Designing a minibinder for a Vibrio DUF1488 protein

How do you cover exposed aromatic rings without stranding the charges beside them? That is the problem at this site on a DUF1488 family protein from Vibrio, where tryptophan, tyrosine and phenylalanine lie among lysines, acidic residues and open backbone groups.

Target sequence: MEVDAWDFSESEFWYKQNLDALMFDAEYDGDRYTFAIPVGVINDHFGTDDSKEDAFDNYQENIGDFQDMAARFASDVESDDETPHYFIGSDDFSDYF

Starting 94-residue binder: SNLTKEEMEKFIKKFEVVLSDLEKLKKNGLDEEEEKRLKQILKEILNELMAVAGGNEDFVFLYSNYKKAPGPFIYYSIDTAENMIDVLKSLLAQ

Predicted structure:
């Protein structure tokens, strides 16, 4: 996948309880894909309290960096067939953020 | 913010019906009018729940998140319904 071909202009973000993760989406070549990042991974990076509210604030304040990471990660990693199509764990976050 | 067991079971069933229909739509594909209809049904169930349980912080967070992001795609509607079912089932188990 080409990094610059990802479209985040209509991206939404939401919480997925059973993963304790921040979810967001983007479009590539007419298809929509979902990304999951555990709340704890986000908050550990930013040094904030371990809450979903803080993770959401961290995401919103840095949304361009998250979207850039997601596009670069998706260029190296094959998507799953089911949501989340991309799961960005602690090591991946460190490597790509 | 105190839901009865009967109320919790009622809301679980309502969310399970709309979740089942959302999953069928995802599997069968491309019907924007059905997606719009199901999202409206989900929103009505959420509003009904918040009217009786709006003091519960987990419901408030999930509701605020869904209301803020009313986009057209199916995945966050499915996750919202699943989230509410998970919280309700956790409360029933107490």
């Amino acid at each position: 996948m080409e990094v610059d071909a990802w479209d985040f202009s209509e991206s939404e973000f939401w919480y997925k309880q059973n993963l304790d993760a921040l979810m967001f989406d983007a479009e590539y070549d007419g298809d929509r894909y979902t990304f999951a990042i555990p709340v704890g991974v986000i908050n550990d990076h930013f040094g904030t309290d371990d809450s979903k509210e803080d993770a959401f604030d961290n995401y919103q304040e840095n949304i361009g960096d998250f979207q850039d990471m997601a596009a670069r990660f998706a260029s190296d990693v094959e998507s799953d067939d089911e949501t989340p199509h991309y799961f960005i764990g602690s090591d991946d976050f460190s490597d790509y953020f | 913010s105190n839901l009865t067991k009967e109320e919790m079971e009622k809301f679980i069933k309502k969310f399970e019906v709309v979740l089942s229909d959302l999953e069928k739509l995802k599997k069968n594909g491309l019907d924007e009018e059905e997606e719009k209809r199901l999202k409206q049904i989900l929103k009505e169930i959420l509003n009904e729940l918040m009217a009786v349980a709006g003091g519960n912080e987990d419901f408030v967070f999930l509701y605020s998140n869904y209301k803020k992001a009313p986009g057209p795609f199916i995945y966050y509607s499915i996750d919202t319904a699943e989230n509410m079912i998970d919280v309700l089932k956790s409360l029933l188990a107490q």

The binder meets the target mainly through helix 3, helix 4 and the loop between them. Each variant makes one substitution in the running best, initially the starting design. All structures and outcomes here come from computation, not from laboratory measurement.

1. What does N83L do in binder helix 4? It is predicted to be severely damaging. The asparagine hydrogen-bonds to the backbone of target Y15 and Q17, whereas the leucine variant has no reliable bound arrangement. Leucine's side chain cannot make those bonds and may crowd the backbone.

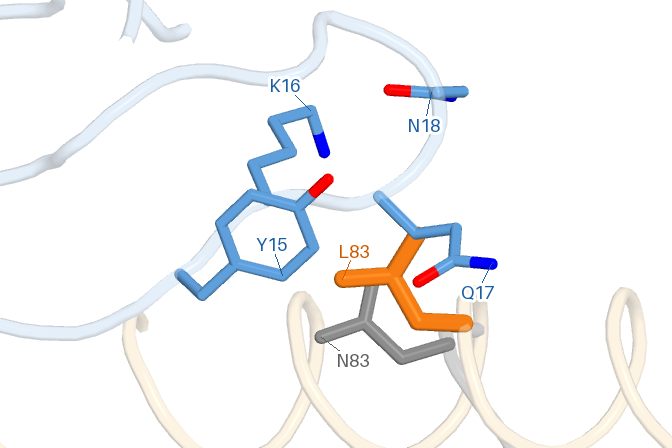
N83L overlaid on the earlier pose, with the old side chain gray, the new one orange and target Y15, K16, Q17 and N18 blue. Each close-up shows one of several predicted models, with close polar atoms joined by dashes; the text goes by what most predictions agree on, which may be fewer bonds.

2. How does F61D fare in helix 3? The prediction is that it is very damaging. The ring rests against target Y15, K52, E53 and F56, and with aspartate the binder cannot be placed confidently. Lost nonpolar contact is a likely cause, perhaps worsened by repulsion from E53.

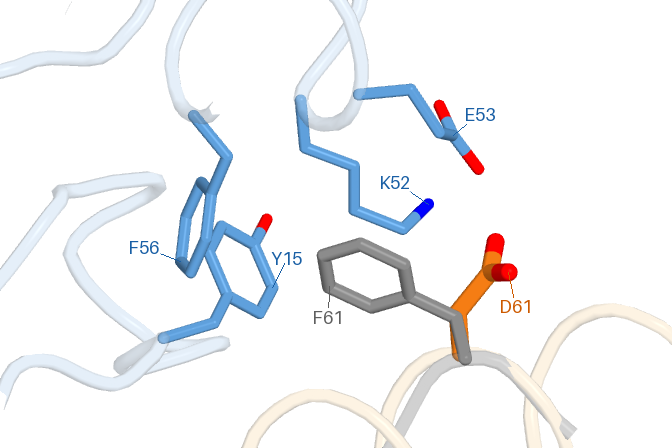
F61D overlaid on the earlier pose, beside target Y15, K52, E53 and F56.

3. What happens when D79Q removes a charge from helix 4? This is predicted to be highly damaging. The aspartate hydrogen-bonds to target W14 and forms a salt bridge with K16. Neutral glutamine cannot keep that bridge, which may be why no convincing complex emerges.

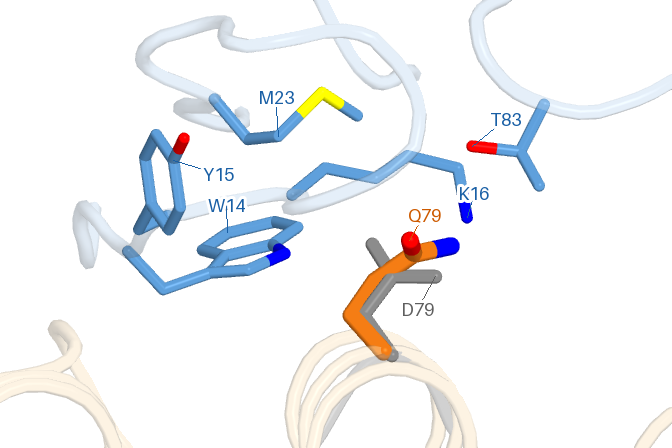
D79Q overlaid on the earlier pose, near target W14, K16 and M23.

4. What about serine at position 83, N83S? It is predicted to be advantageous and joins the running best. Serine gives up the backbone hydrogen bond to target Y15 but keeps the one to Q17, and binder V87 now touches Q17 too. A smaller polar group plausibly lets the helix settle while still satisfying the target's backbone.

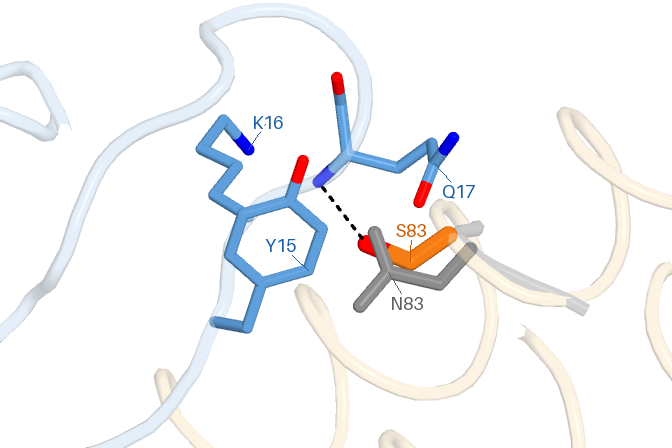
N83S beside target Y15, K16 and Q17.

5. Does K68S, in helix 3, make a difference? It is predicted to be strongly damaging, leaving no dependable binding mode. The lysine touches target F13 in the starting design but has no consistent partner in the running best, so the contacts do not explain this result.

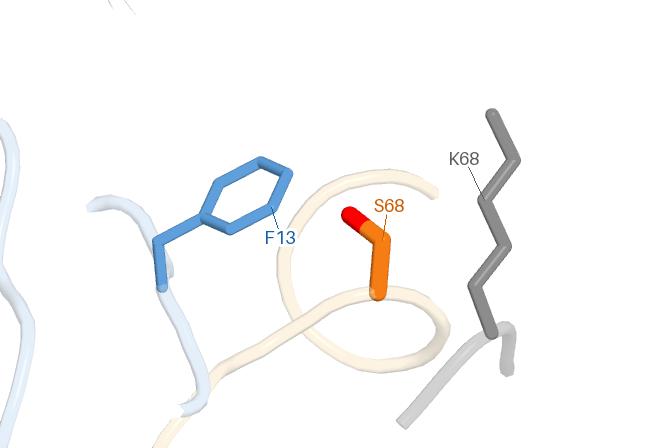
K68S overlaid on the earlier pose, with target F13.

6. What follows from Y76Q in helix 4? The computed effect is very damaging. Tyrosine lies against target W14, while the glutamine variant finds no well-defined position on the target. A polar amide is probably poor cover for the tryptophan ring.

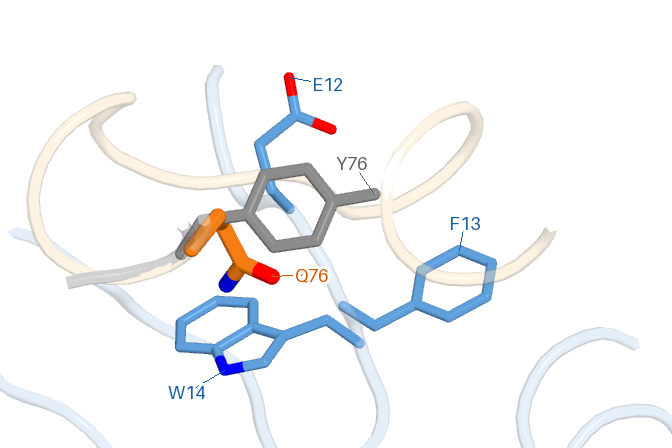
Y76Q overlaid on the earlier pose, near target E12, F13 and W14.

7. How does the binder's loop respond to A69T? The substitution is predicted to be tolerated, with no clear gain, so alanine stays. Alanine sits against target E12, which threonine only grazes, suggesting that little depends on this contact.

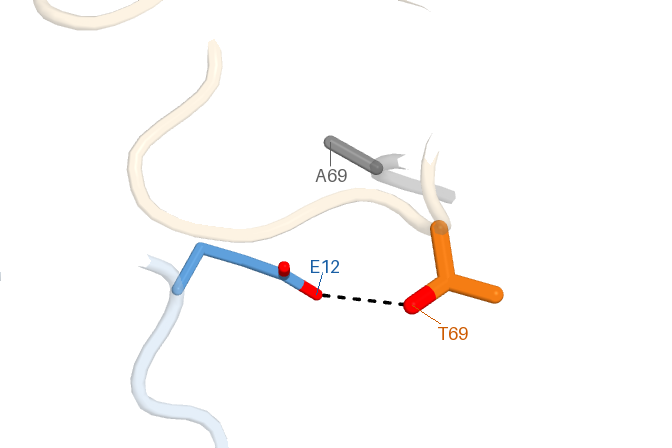
A69T next to target E12.

8. What does D86P do to helix 4? It is predicted to be severely damaging. The aspartate leans on target Q17, and with proline the docking becomes uncertain. Proline lacks the backbone NH that a helix uses for hydrogen bonding, so it may distort this stretch.

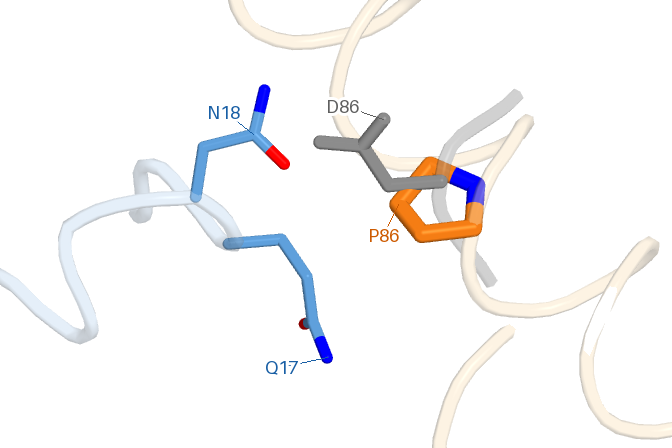
D86P with target Q17 and N18.

9. How does a nonpolar option at position 79, D79V, compare? Valine is predicted to be highly damaging, with no trustworthy complex. It can reproduce neither aspartate's hydrogen bond to target W14 nor its salt bridge to K16, and nonpolar surface apparently does not compensate.

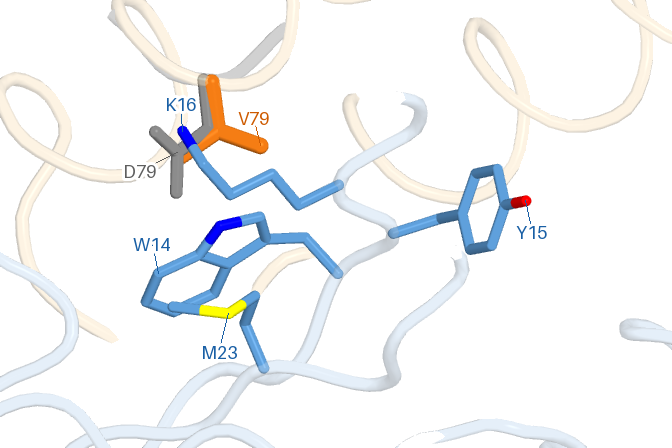
D79V overlaid on the earlier pose, near target W14, Y15, K16 and M23.

10. What is the effect of L62K in helix 3? The change is predicted to be very damaging. Leucine nestles against target Y15, whereas the lysine variant lacks a credible bound position. Partly burying a charge there may be costly, especially with target K16 nearby.

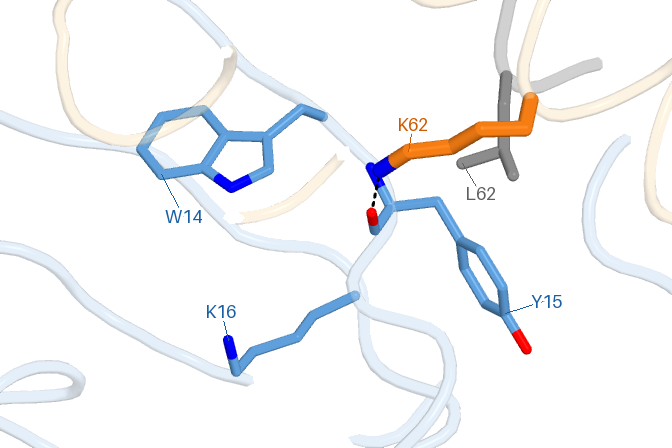
L62K beside target W14, Y15 and K16.

11. What if F61L trades the ring for an aliphatic side chain? This is predicted to be strongly damaging. Phenylalanine's fit against target Y15, K52, E53 and F56 gives way to an uncertain placement. Since both leucine and aspartate fare badly, the ring's size and flat shape probably matter beyond hydrophobicity alone.

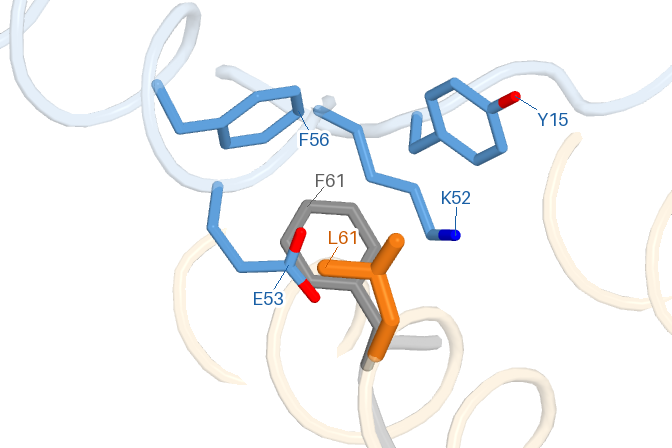
F61L overlaid on the earlier pose, among target Y15, K52, E53 and F56.

12. What comes of F73S in the loop? It is predicted to be strongly advantageous and is carried forward. Phenylalanine contacts target W14, D25, R32 and T34, while serine instead uses its backbone to hydrogen-bond to target E12. Binder Y75 gains contact with target W14 and R32, although binder N65 loses target F56. Removing the bulky ring may let the loop and Y75 fit more comfortably.

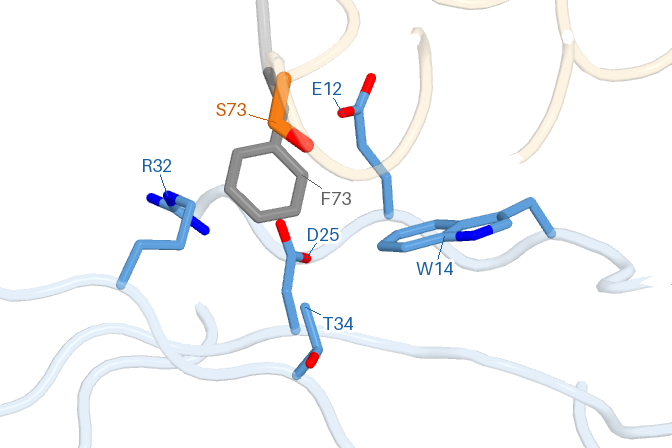
F73S with target E12, W14, D25, R32 and T34.

13. How does methionine perform at position 76, as Y76M? The computed effect is advantageous, making this the running best. Like tyrosine, methionine touches target E12 and W14. Binder N65 gains contact with W14 and a hydrogen bond to the target's Y15 backbone, and binder A69 regains E12. In exchange, binder S73 loses its bond to E12 and Y75 leaves W14. A flexible, nonpolar chain may cover the tryptophan as glutamine cannot, while letting its neighbors adjust.

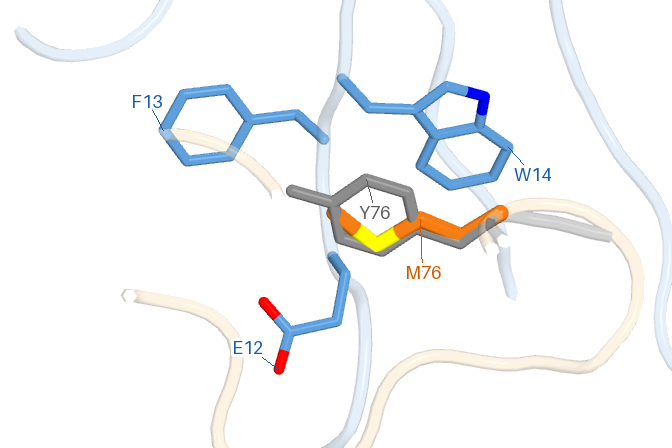
Y76M beside target E12, F13 and W14.

14. What changes with P70N in the loop? It is predicted to be tolerated, about level with the running best, and is not kept. Proline's packing against target E12 is replaced by a hydrogen bond from the binder's backbone to the same residue, seemingly an even trade.

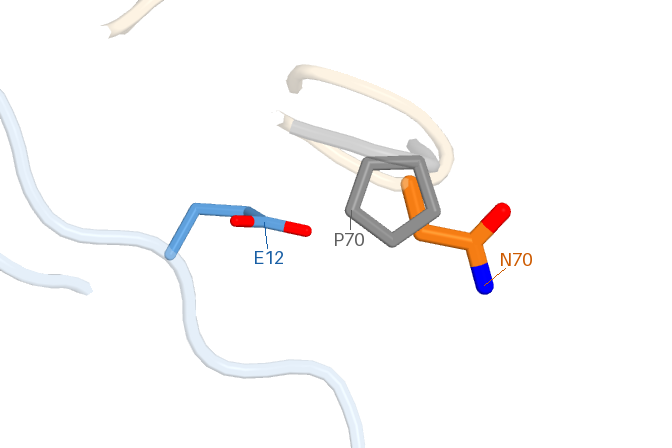
P70N next to target E12.

15. What does the charge reversal D79K bring? A severely damaging effect is predicted. Aspartate's links to target W14 and K16 give way to no reliable complex, and lysine would likely repel K16. Together with glutamine and valine, this points to a need for a carboxylate here.

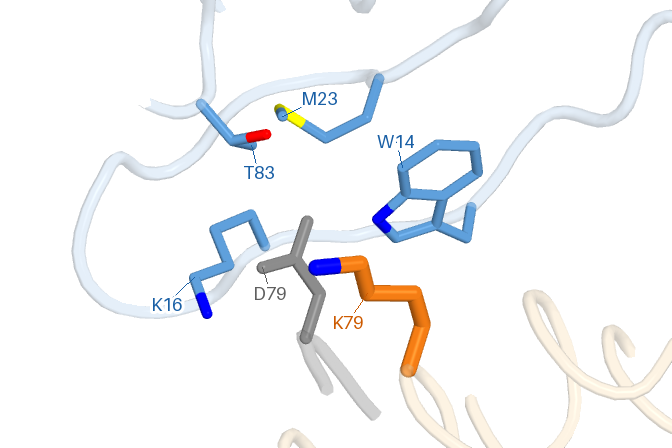
D79K overlaid on the earlier pose, near target W14, K16, M23 and T83.

16. What about an aromatic ring in the loop, P70Y? Tyrosine is predicted to be tolerated but essentially neutral, so proline remains. In place of proline's packing, the backbones of binder Y70 and G71 hydrogen-bond to target E12. The side chain's identity seems to matter little here.

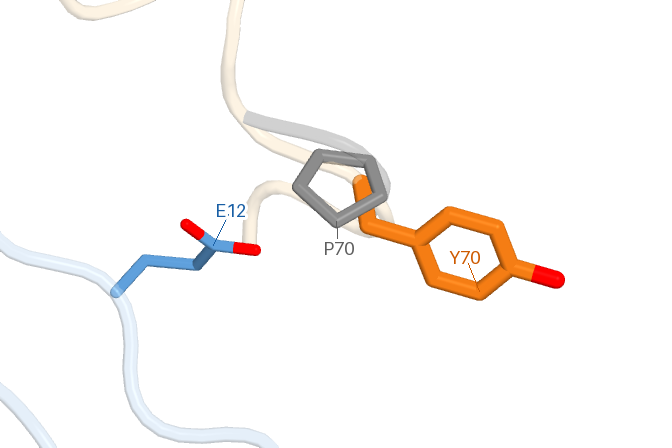
P70Y next to target E12.

The best design overall combines N83S, F73S and Y76M. It is predicted to be far better than the starting design, with a confidently modelled interface.

Final sequence: SNLTKEEMEKFIKKFEVVLSDLEKLKKNGLDEEEEKRLKQILKEILNELMAVAGGNEDFVFLYSNYKKAPGPSIYMSIDTAESMIDVLKSLLAQ

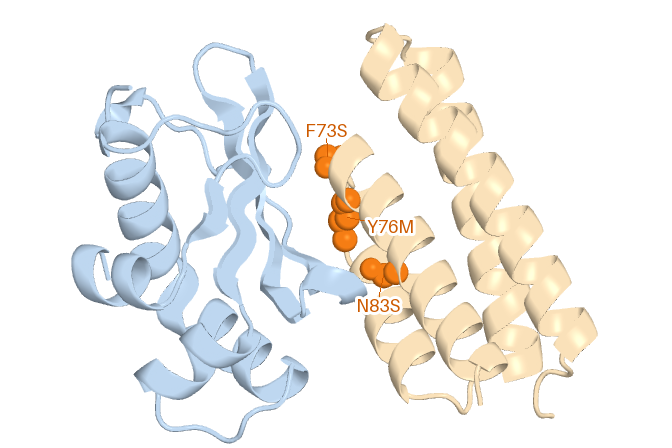
The final complex, with the target pale blue, the binder pale orange and the side chains from N83S, F73S and Y76M as orange spheres.

So what does this target want? The predictions favor a binder that pairs nonpolar cover with precise polar contacts along the target's W14 to Q17 stretch. On helix 3, that means an aromatic F61 against target Y15, K52, E53 and F56, with a nonpolar L62 alongside. On helix 4, it means an acidic D79 for target W14 and K16, a flexible, nonpolar M76 against W14, and a small, polar S83 at the backbone of target Q17. Salt bridges from binder D58 to target K52 and from binder E82 to target K16, along with binder Y75's packing, add to the interface, though no variant tests them.

In the loop, the predictions favor serine over phenylalanine at position 73, where it ends up hydrogen-bonding to target D25, while positions 69 and 70 accept the alternatives tried. They argue against losing the ring at 61 or the acid at 79, and against lysine at 62, glutamine at 76, leucine at 83 or proline at 86. They also favor keeping K68, even without a steady contact to explain why.